# A nanobody on the helical face of a putative pterin-4-alpha-carbinolamine dehydratase

The surface covered by this nanobody was largely helical, with aromatic and aliphatic side chains bordered by charged ones. It belonged to a putative pterin-4-alpha-carbinolamine dehydratase from Pseudomonadota. All structures and binding changes described here were predicted by computation, not observed in experiments.

Target sequence: MVDTSAEDTIAPPLTLRHCRPRAREAALSAEMIAVLLEELPEWRVEGGVLTRLFAFGDYRETIAFVNASAWISQREDHHPELHVGYNRCQVQYVTHEVGGLSENDFICAAMLDALLARG

Starting nanobody sequence: EVQLVESGGGLVQPGGSLRLSCAASGFTARIAVTAWFRQAPGKEREGVSGILSNVDITYYADSVKGRFTISSDNAKNTVYLQMNSLRPEDTAVYYCAREDYLGFFNLAPEYYDYWGKGTLVTVSS

Predicted complex (target, then binder):
């Protein structure tokens, strides 16, 4: 039996999804990217790359974020490029095997946001 | 002012279950690992399980995999250890520990800055 009617329904929130291999899939369309970006207001697409600059109070907090993010990247087998400074980390996602952005990029971005969202 | 308070320990028969709680208060760090350690009489403390806050990334020692489950209720600042299929060798004082700002699992006790006082779990007939 297929249940397509419930409000908790067809697509779970990004943080409840998981990355998967995307070989032989097309990159996301501009329309789908716009929809997914509504869930990620602090992220943007620049030059075909999904990016956010995370800011911290000091280097200790910055490195803690980098270390914690690595657990997500390894679990999901989907890795960003990180540019790490004293009190900031720029994160950049792209999915090379599709030649653009895939759902994986947005799933991982949402998980990084969740690292910092709760107290 | 920071505090970790364990609860839920007790006496249970082999094959039974217990649920431990670790309530945290006063912590301001947004990224932390909370872990359970245990120490049986005459033995060193050993890591049991850990969880990275705000995400569902967990670790289990081989001896407890499939029997123990760690979880969190971030709204209550509480981490739980559900212990099923308990064995006499699980008898120990269980400690909640927390490290801020490292952001990865290292279950060597010396890396944890904050410790609760422990809760005793006894598994015997």
């Amino acid at each position: 039996m297929v249940d397509t009617s419930a409000e908790d329904t067809i697509a779970p929130p990004l943080t409840l999804r998981h990355c998967r291999p995307r070989a032989r899939e097309a990159a996301l369309s501009a329309e789908m990217i716009a929809v997914l970006l509504e869930e990620l207001p602090e992220w943007r697409v620049e030059g075909g790359v999904l990016t956010r600059l995370f800011a911290f109070g000091d280097y200790r907090e910055t490195i803690a974020f980098v270390n914690a993010s690595a657990w997500i990247s390894q679990r999901e087998d989907h890795h960003p490029e990180l540019h790490v400074g004293y009190n900031r980390c720029q994160v950049q996602y792209v999915t090379h095997e599709v030649g653009g952005l895939s759902e994986n990029d947005f799933i991982c971005a949402a998980m990084l946001d969740a690292l910092l969202a709760r107290g | 002012e920071v505090q970790l308070v364990e609860s839920g320990g007790g006496l249970v028969q082999p094959g039974g279950s217990l649920r431990l709680s670790c309530a945290a208060s006063g912590f301001t760090a947004r990224i932390a690992v909370t872990a359970w350690f245990r120490q049986a009489p005459g033995k060193e403390r050993e890591g049991v399980s850990g969880i990275l806050s705000n995400v569902d990334i967990t670790y289990y020692a081989d001896s407890v995999k499939g029997r123990f489950t760690i979880s969190s209720d971030n709204a209550k600042n509480t981490v739980y250890l559900q212990m099923n299929s308990l064995r006499p060798e699980d008898t120990a004082v269980y400690y909640c520990a927390r490290e801020d700002y490292l952001g990865f699992f290292n279950l060597a006790p010396e890396y944890y800055d904050y410790w609760g006082k422990g809760t005793l779990v006894t598994v015997s007939s």

Numbering ran sequentially along each chain, without an antibody scheme. Of the binder's three recognition loops, CDR1 lay against target Phe65 and Leu116, CDR2 reached target Ile72, Arg75 and Leu115, and CDR3 followed the target helix from Arg60 to Trp71. Each variant was made from, and compared with, the best design so far, called the working design.

## The CDR2 edge and the CDR3 contacts

The first variant changed binder valine 55 to isoleucine and phenylalanine 105 to tyrosine. The old residues had touched target Leu115 and Trp71, respectively. After these changes, the binder was predicted to bind more loosely. No reliable bound structure emerged, so neither the extra carbon nor the hydroxyl could be singled out.

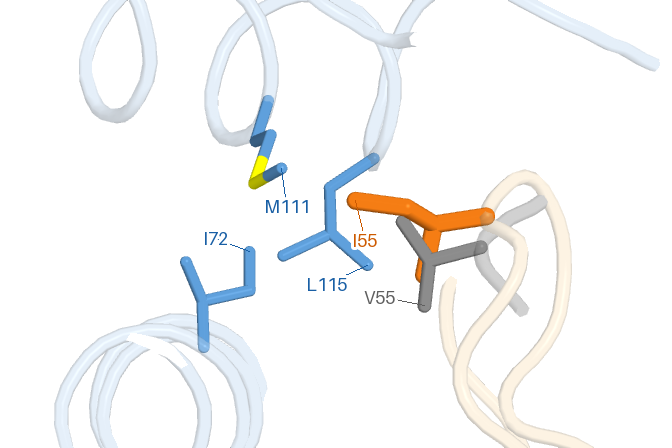
Valine 55 to isoleucine near target Ile72, Met111 and Leu115, with the old side chain gray, the new orange and target residues blue. In every panel, a dashed line is a polar contact in that particular model; the text follows the consensus of the predictions, so the two can differ.

Asparagine 54 to tyrosine was paired with glycine 103 to proline. The asparagine had hydrogen-bonded to the backbone of target Leu115, and the glycine backbone to that of target Ala68. Much weaker binding was computed. The pose was uncertain, but proline, which restricts the backbone and lacks an amide hydrogen, may have distorted CDR3.

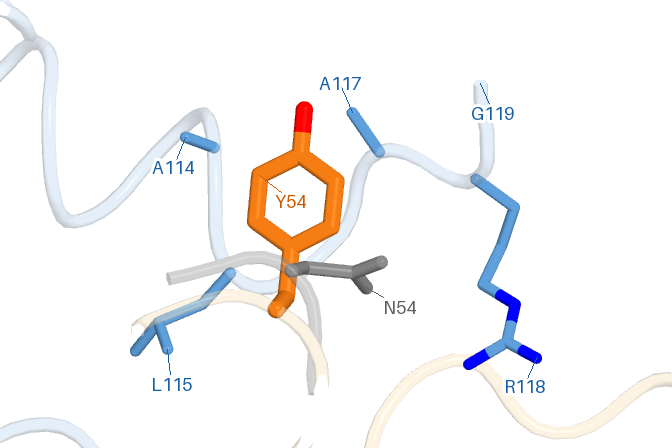
Asparagine 54 to tyrosine near target Leu115 and Ala117.

Serine 53 to tyrosine and asparagine 54 to leucine replaced a residue that grazed target Leu115 and one that bonded to its backbone. This pair was predicted to underperform the working design. Its contacts could not be established, although a leucine side chain could not have kept that hydrogen bond.

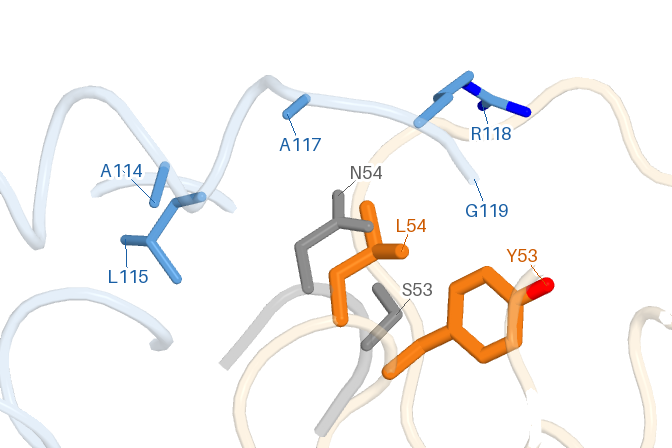
Serine 53 to tyrosine and asparagine 54 to leucine near target Leu115 and Ala117.

Next came aspartate 56 to serine and tyrosine 101 to tryptophan. The aspartate had made a backbone hydrogen bond with target Arg75, while the tyrosine rested against target Arg60 and Glu61. This binder was expected to hold the target more loosely. Without a dependable pose, lost charge near the arginine and a bulkier ring remained only possible explanations.

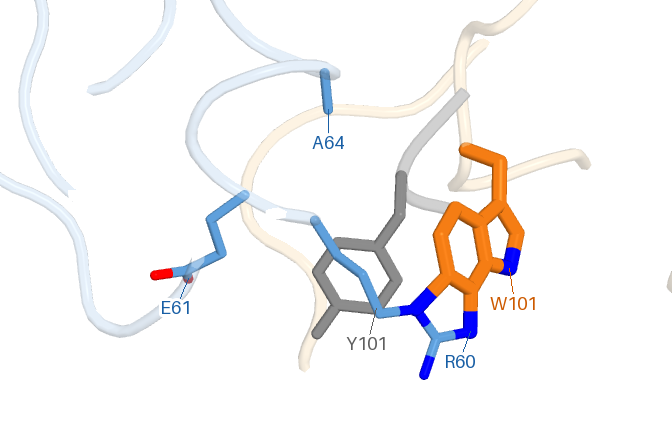
Tyrosine 101 to tryptophan near target Arg60, Glu61 and Ala64.

Leucine 52 to proline accompanied phenylalanine 104 to leucine. Binder Leu52 had touched target Ala68 and Leu115, and Phe104 had covered target Asn67 and Trp71. With both changes in place, modelled binding was worse. The binder could not be placed reliably; proline may have disturbed the start of CDR2.

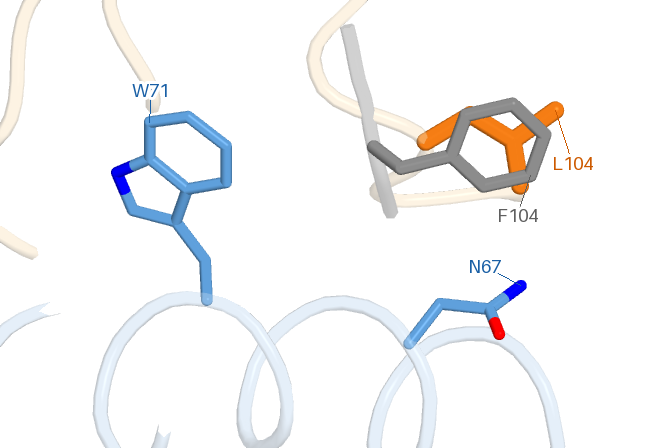
Phenylalanine 104 to leucine near target Asn67 and Trp71.

Asparagine 54 to lysine and tyrosine 101 to histidine replaced the partner of target Leu115's backbone and the ring against target Arg60 and Glu61. Predicted recognition was better, and this variant became the working design.

Binder Lys54 lay along target Leu115 and Ala117, hydrogen-bonding to the latter's backbone, while His101 kept contact with target Arg60. Binder Arg30 gained a salt bridge to target Glu61, and Val55 gained contact with target Ile72 and a backbone hydrogen bond with target Arg75. Lysine's long nonpolar stem and polar tip may have suited this edge, though neither change was tested alone.

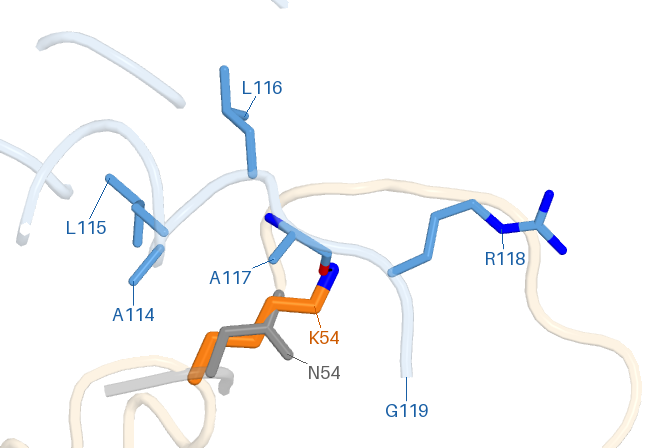
Asparagine 54 to lysine near target Leu115, Leu116 and Ala117.

## The charged rim and the nonpolar centre

Arginine 30 to tryptophan was combined with aspartate 100 to methionine. Besides its salt bridge, the arginine had touched target Leu116 and bonded to the backbone of target Ala55; the aspartate had no consistent contact. Afterward, the binder was predicted to bind far more loosely. No trustworthy pose remained, but tryptophan could not have supplied the charge that paired with target Glu61.

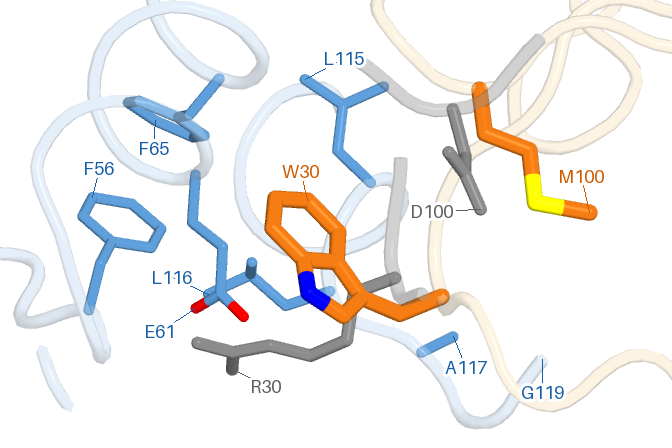
Arginine 30 to tryptophan and aspartate 100 to methionine, with target Glu61, Phe65 and Leu116.

Valine 55 to leucine came with phenylalanine 104 to methionine. The valine had nestled among target Ile72, Ala114 and Leu115, and the phenylalanine against target Asn67 and Trp71. Computed binding was much weaker. The geometry was unresolved, but the nonpolar patch may have fitted compact valine better than longer leucine.

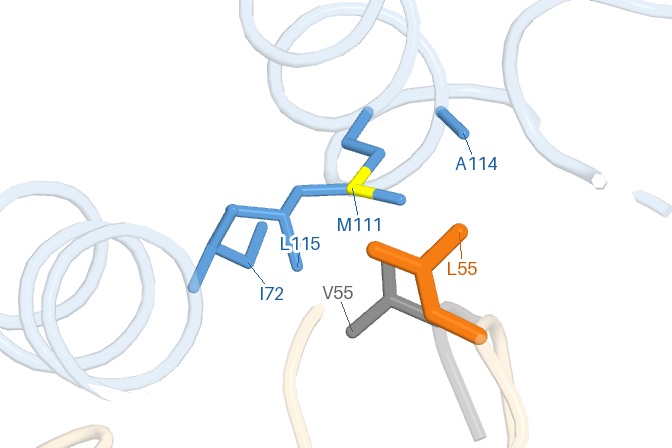
Valine 55 to leucine near target Ile72, Met111, Ala114 and Leu115.

Leucine 102 to glutamine and glycine 103 to threonine altered residues whose backbones bonded to target Asn67 and Ala68, respectively. In prediction, the pair fell short of the working design. Binder Gln102 kept its bond, while Thr103 touched target Ala68 and bonded to the backbone of target Ala64. Binder Arg30 lost its bond to target Ala55. Replacing a nonpolar leucine may have been costly, but the contacts did not settle the cause.

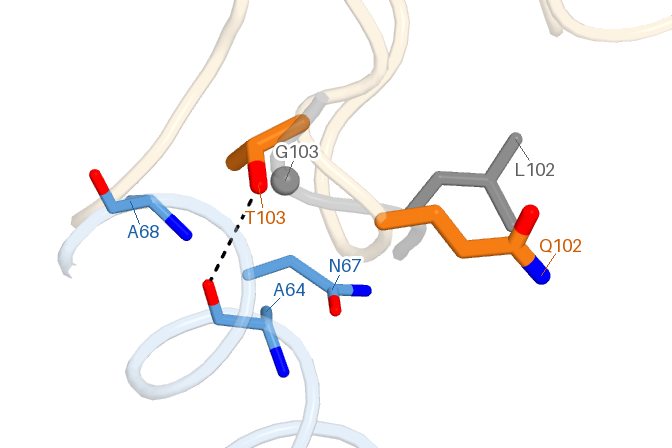
Leucine 102 to glutamine and glycine 103 to threonine near target Ala64, Asn67 and Ala68.

Glycine 103 to threonine was then paired with phenylalanine 104 to leucine, at the backbone link to target Ala68 and the ring over target Asn67 and Trp71. This binder was modelled as holding the target more loosely. Neither new residue kept a steady contact, and binder Arg30 again lost its bond to target Ala55. New packing, of binder Val33 against target Trp71 and Leu102 against target Ala64 and Ala68, apparently did not compensate.

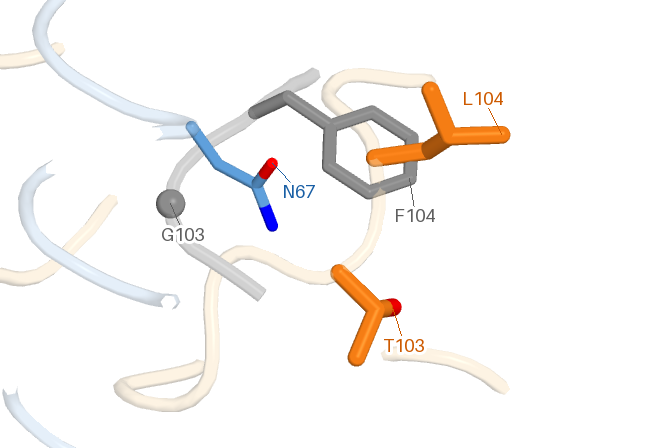
Glycine 103 to threonine and phenylalanine 104 to leucine near target Asn67, with the old binder overlaid on the new pose.

Leucine 52 to lysine and valine 55 to aspartate replaced side chains that together touched target Ala68, Ile72, Ala114 and Leu115. With these in place, expected binding was far worse. No credible pose was found. Burying charges against nonpolar surface strips them of water, which probably contributed.

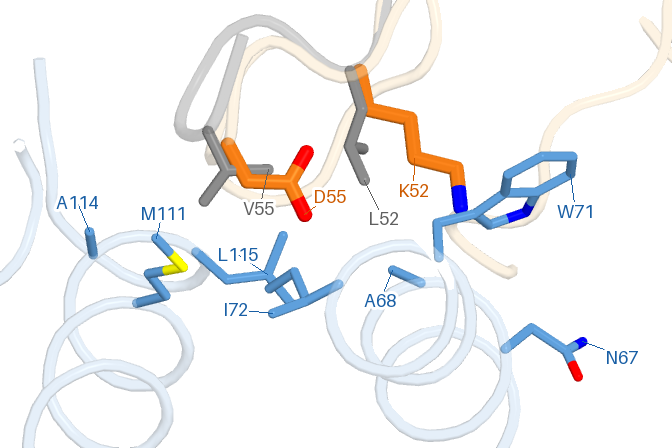
Leucine 52 to lysine and valine 55 to aspartate near target Ala68, Ile72 and Leu115, with the variant overlaid on the earlier pose.

Aspartate 100 to tyrosine and histidine 101 to phenylalanine changed a residue without a steady partner and one resting on target Arg60. Predicted recognition was poorer. The bound arrangement was too uncertain to explain why.

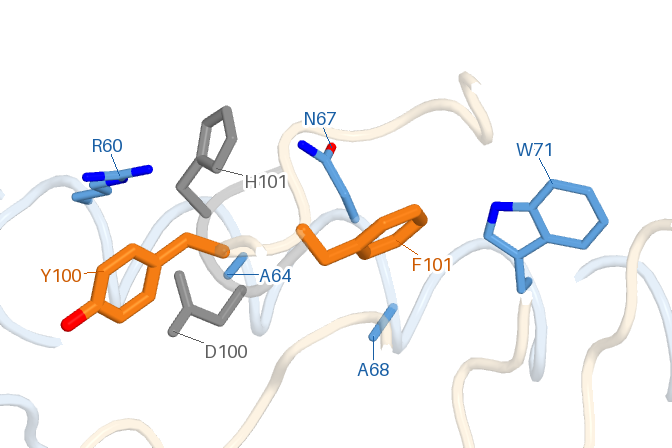
Aspartate 100 to tyrosine and histidine 101 to phenylalanine, with target Arg60, Asn67 and Trp71.

Leucine 52 to alanine was joined by glycine 103 to alanine. The leucine had touched target Ala68 and Leu115, and the glycine had bonded to the former's backbone. After these changes, far looser binding was predicted, with no reliable pose. Shortening the leucine may have left a gap, although its effect could not be separated from the glycine change.

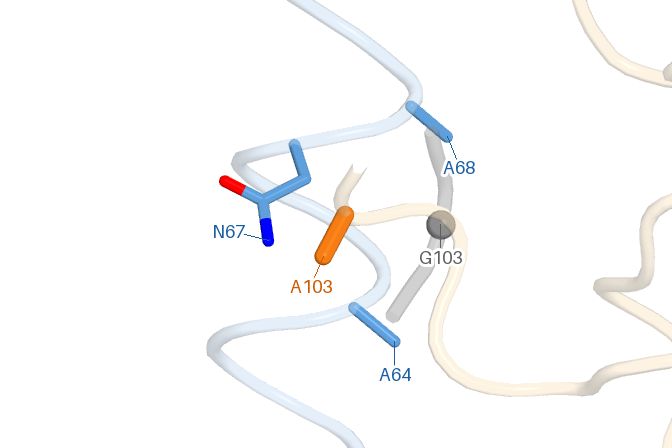
Glycine 103 to alanine near target Ala64, Asn67 and Ala68, with the variant overlaid on the earlier pose.

## CDR3 along the target helix

Phenylalanine 104 to aspartate and phenylalanine 105 to methionine replaced two rings against target Trp71, the first also touching target Asn67. Tighter binding was computed, and both changes entered the working design. Binder Met105 packed against the tryptophan, whereas Asp104 only brushed it. Flexible methionine may have fitted the ring while aspartate faced water, but the contacts alone did not explain the gain.

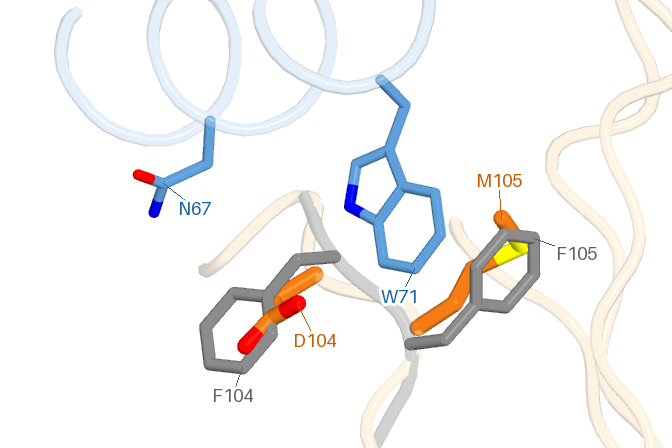
Phenylalanine 104 to aspartate and phenylalanine 105 to methionine near target Asn67 and Trp71.

Histidine 101 to tyrosine and leucine 102 to alanine followed. The histidine had touched target Arg60, and the leucine backbone had bonded to target Asn67. The pair was predicted to underperform the working design. Binder Tyr101 reached target Arg60 and Glu61, but Ala102 merely grazed target Ala64, and Gly103 lost its backbone bond to target Ala68. The loop may have sat less securely on the helix.

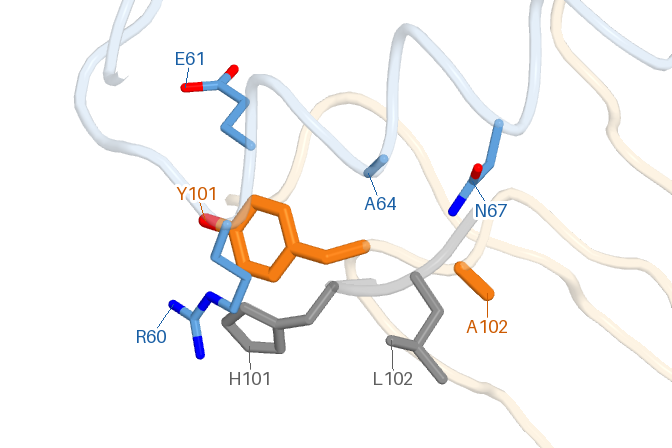
Histidine 101 to tyrosine and leucine 102 to alanine near target Arg60, Glu61, Ala64 and Asn67.

Threonine 28 to alanine, at a position without steady target contact, accompanied glycine 103 to threonine, at the backbone link to target Ala68. This binder was expected to bind more tightly and became the working design.

Binder Ala28 made no lasting contact, and Thr103 only skimmed target Asn67. Elsewhere, binder Val33 met target Trp71, Val55 met target Met111, and His101 gained a backbone bond with target Asn67. Binder Arg30, Ile31 and Leu52 lost contacts with target Ala55, Ala64 and Ala68, respectively. The benefit may have come from resettling the whole interface. Since Thr103 had also appeared in two variants predicted to be weaker, it could not take the credit alone.

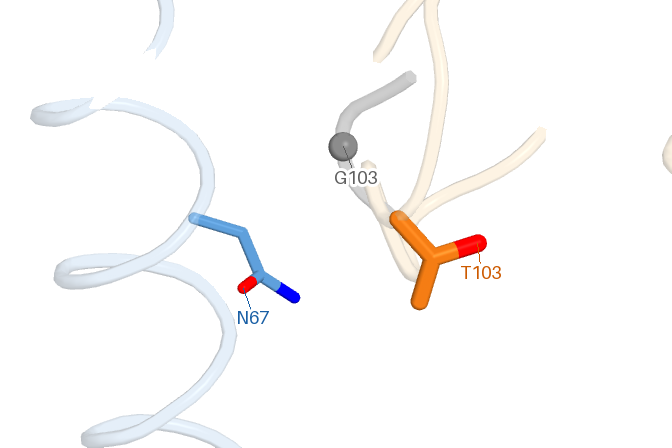
Glycine 103 to threonine near target Asn67, with the old binder overlaid on the new pose.

Histidine 101 to tyrosine was then combined with aspartate 104 to alanine. The histidine had hydrogen-bonded to target Arg60 and, through its backbone, target Asn67; the aspartate had brushed target Trp71. With these changes in place, modelled binding was far worse. Binder Tyr101 kept the backbone bond but only packed against the arginine, and Ala104 had no steady partner. Binder Leu52 regained target Ala68, while Val33 and Leu102 lost their packing against target Trp71. The lost hydrogen bond and reduced cover of the tryptophan may both have mattered.

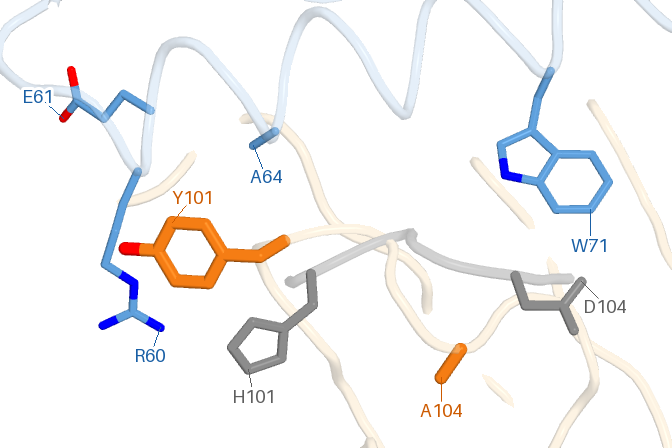
Histidine 101 to tyrosine and aspartate 104 to alanine near target Arg60, Glu61 and Trp71.

## The interface as a whole

The best design carried threonine 28 to alanine, asparagine 54 to lysine, tyrosine 101 to histidine, glycine 103 to threonine, phenylalanine 104 to aspartate and phenylalanine 105 to methionine. It was predicted to bind far better than the starting nanobody, with moderate confidence in its modelled interface.

Final sequence: EVQLVESGGGLVQPGGSLRLSCAASGFAARIAVTAWFRQAPGKEREGVSGILSKVDITYYADSVKGRFTISSDNAKNTVYLQMNSLRPEDTAVYYCAREDHLTDMNLAPEYYDYWGKGTLVTVSS

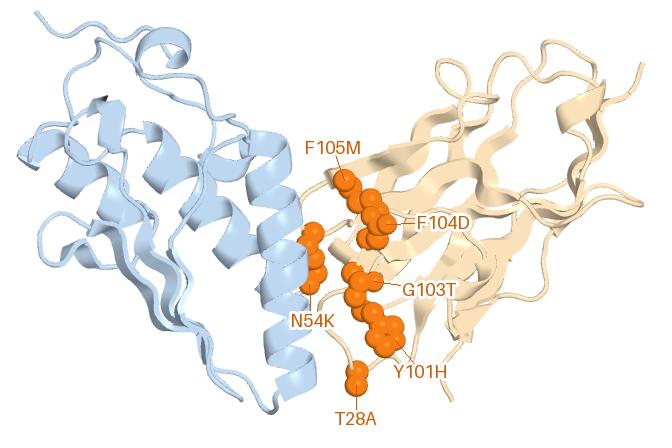
The final complex, with the target pale blue, the binder pale orange and side chains differing from the start as orange spheres.

The predictions favored nonpolar cover for target Phe65, Trp71, Ile72, Met111 and Leu115, supplied by binder Ile31, Val33, Leu52, Val55, Ile57, Leu102 and Met105. Around this centre they favored polar residues: binder Arg30 beside target Leu116, Lys54 reaching the backbone of target Ala117, His101 bonding to target Arg60, and a lightly engaged Asp104. Backbone bonds from binder positions 55 and 56 held target Arg75.

They disfavored variants that shortened or charged binder Leu52, enlarged or charged Val55, replaced Arg30 or Leu102, put proline at 52 or 103, or exchanged His101 for a larger ring. Because every change came with a partner, these preferences applied most securely to the combinations tried.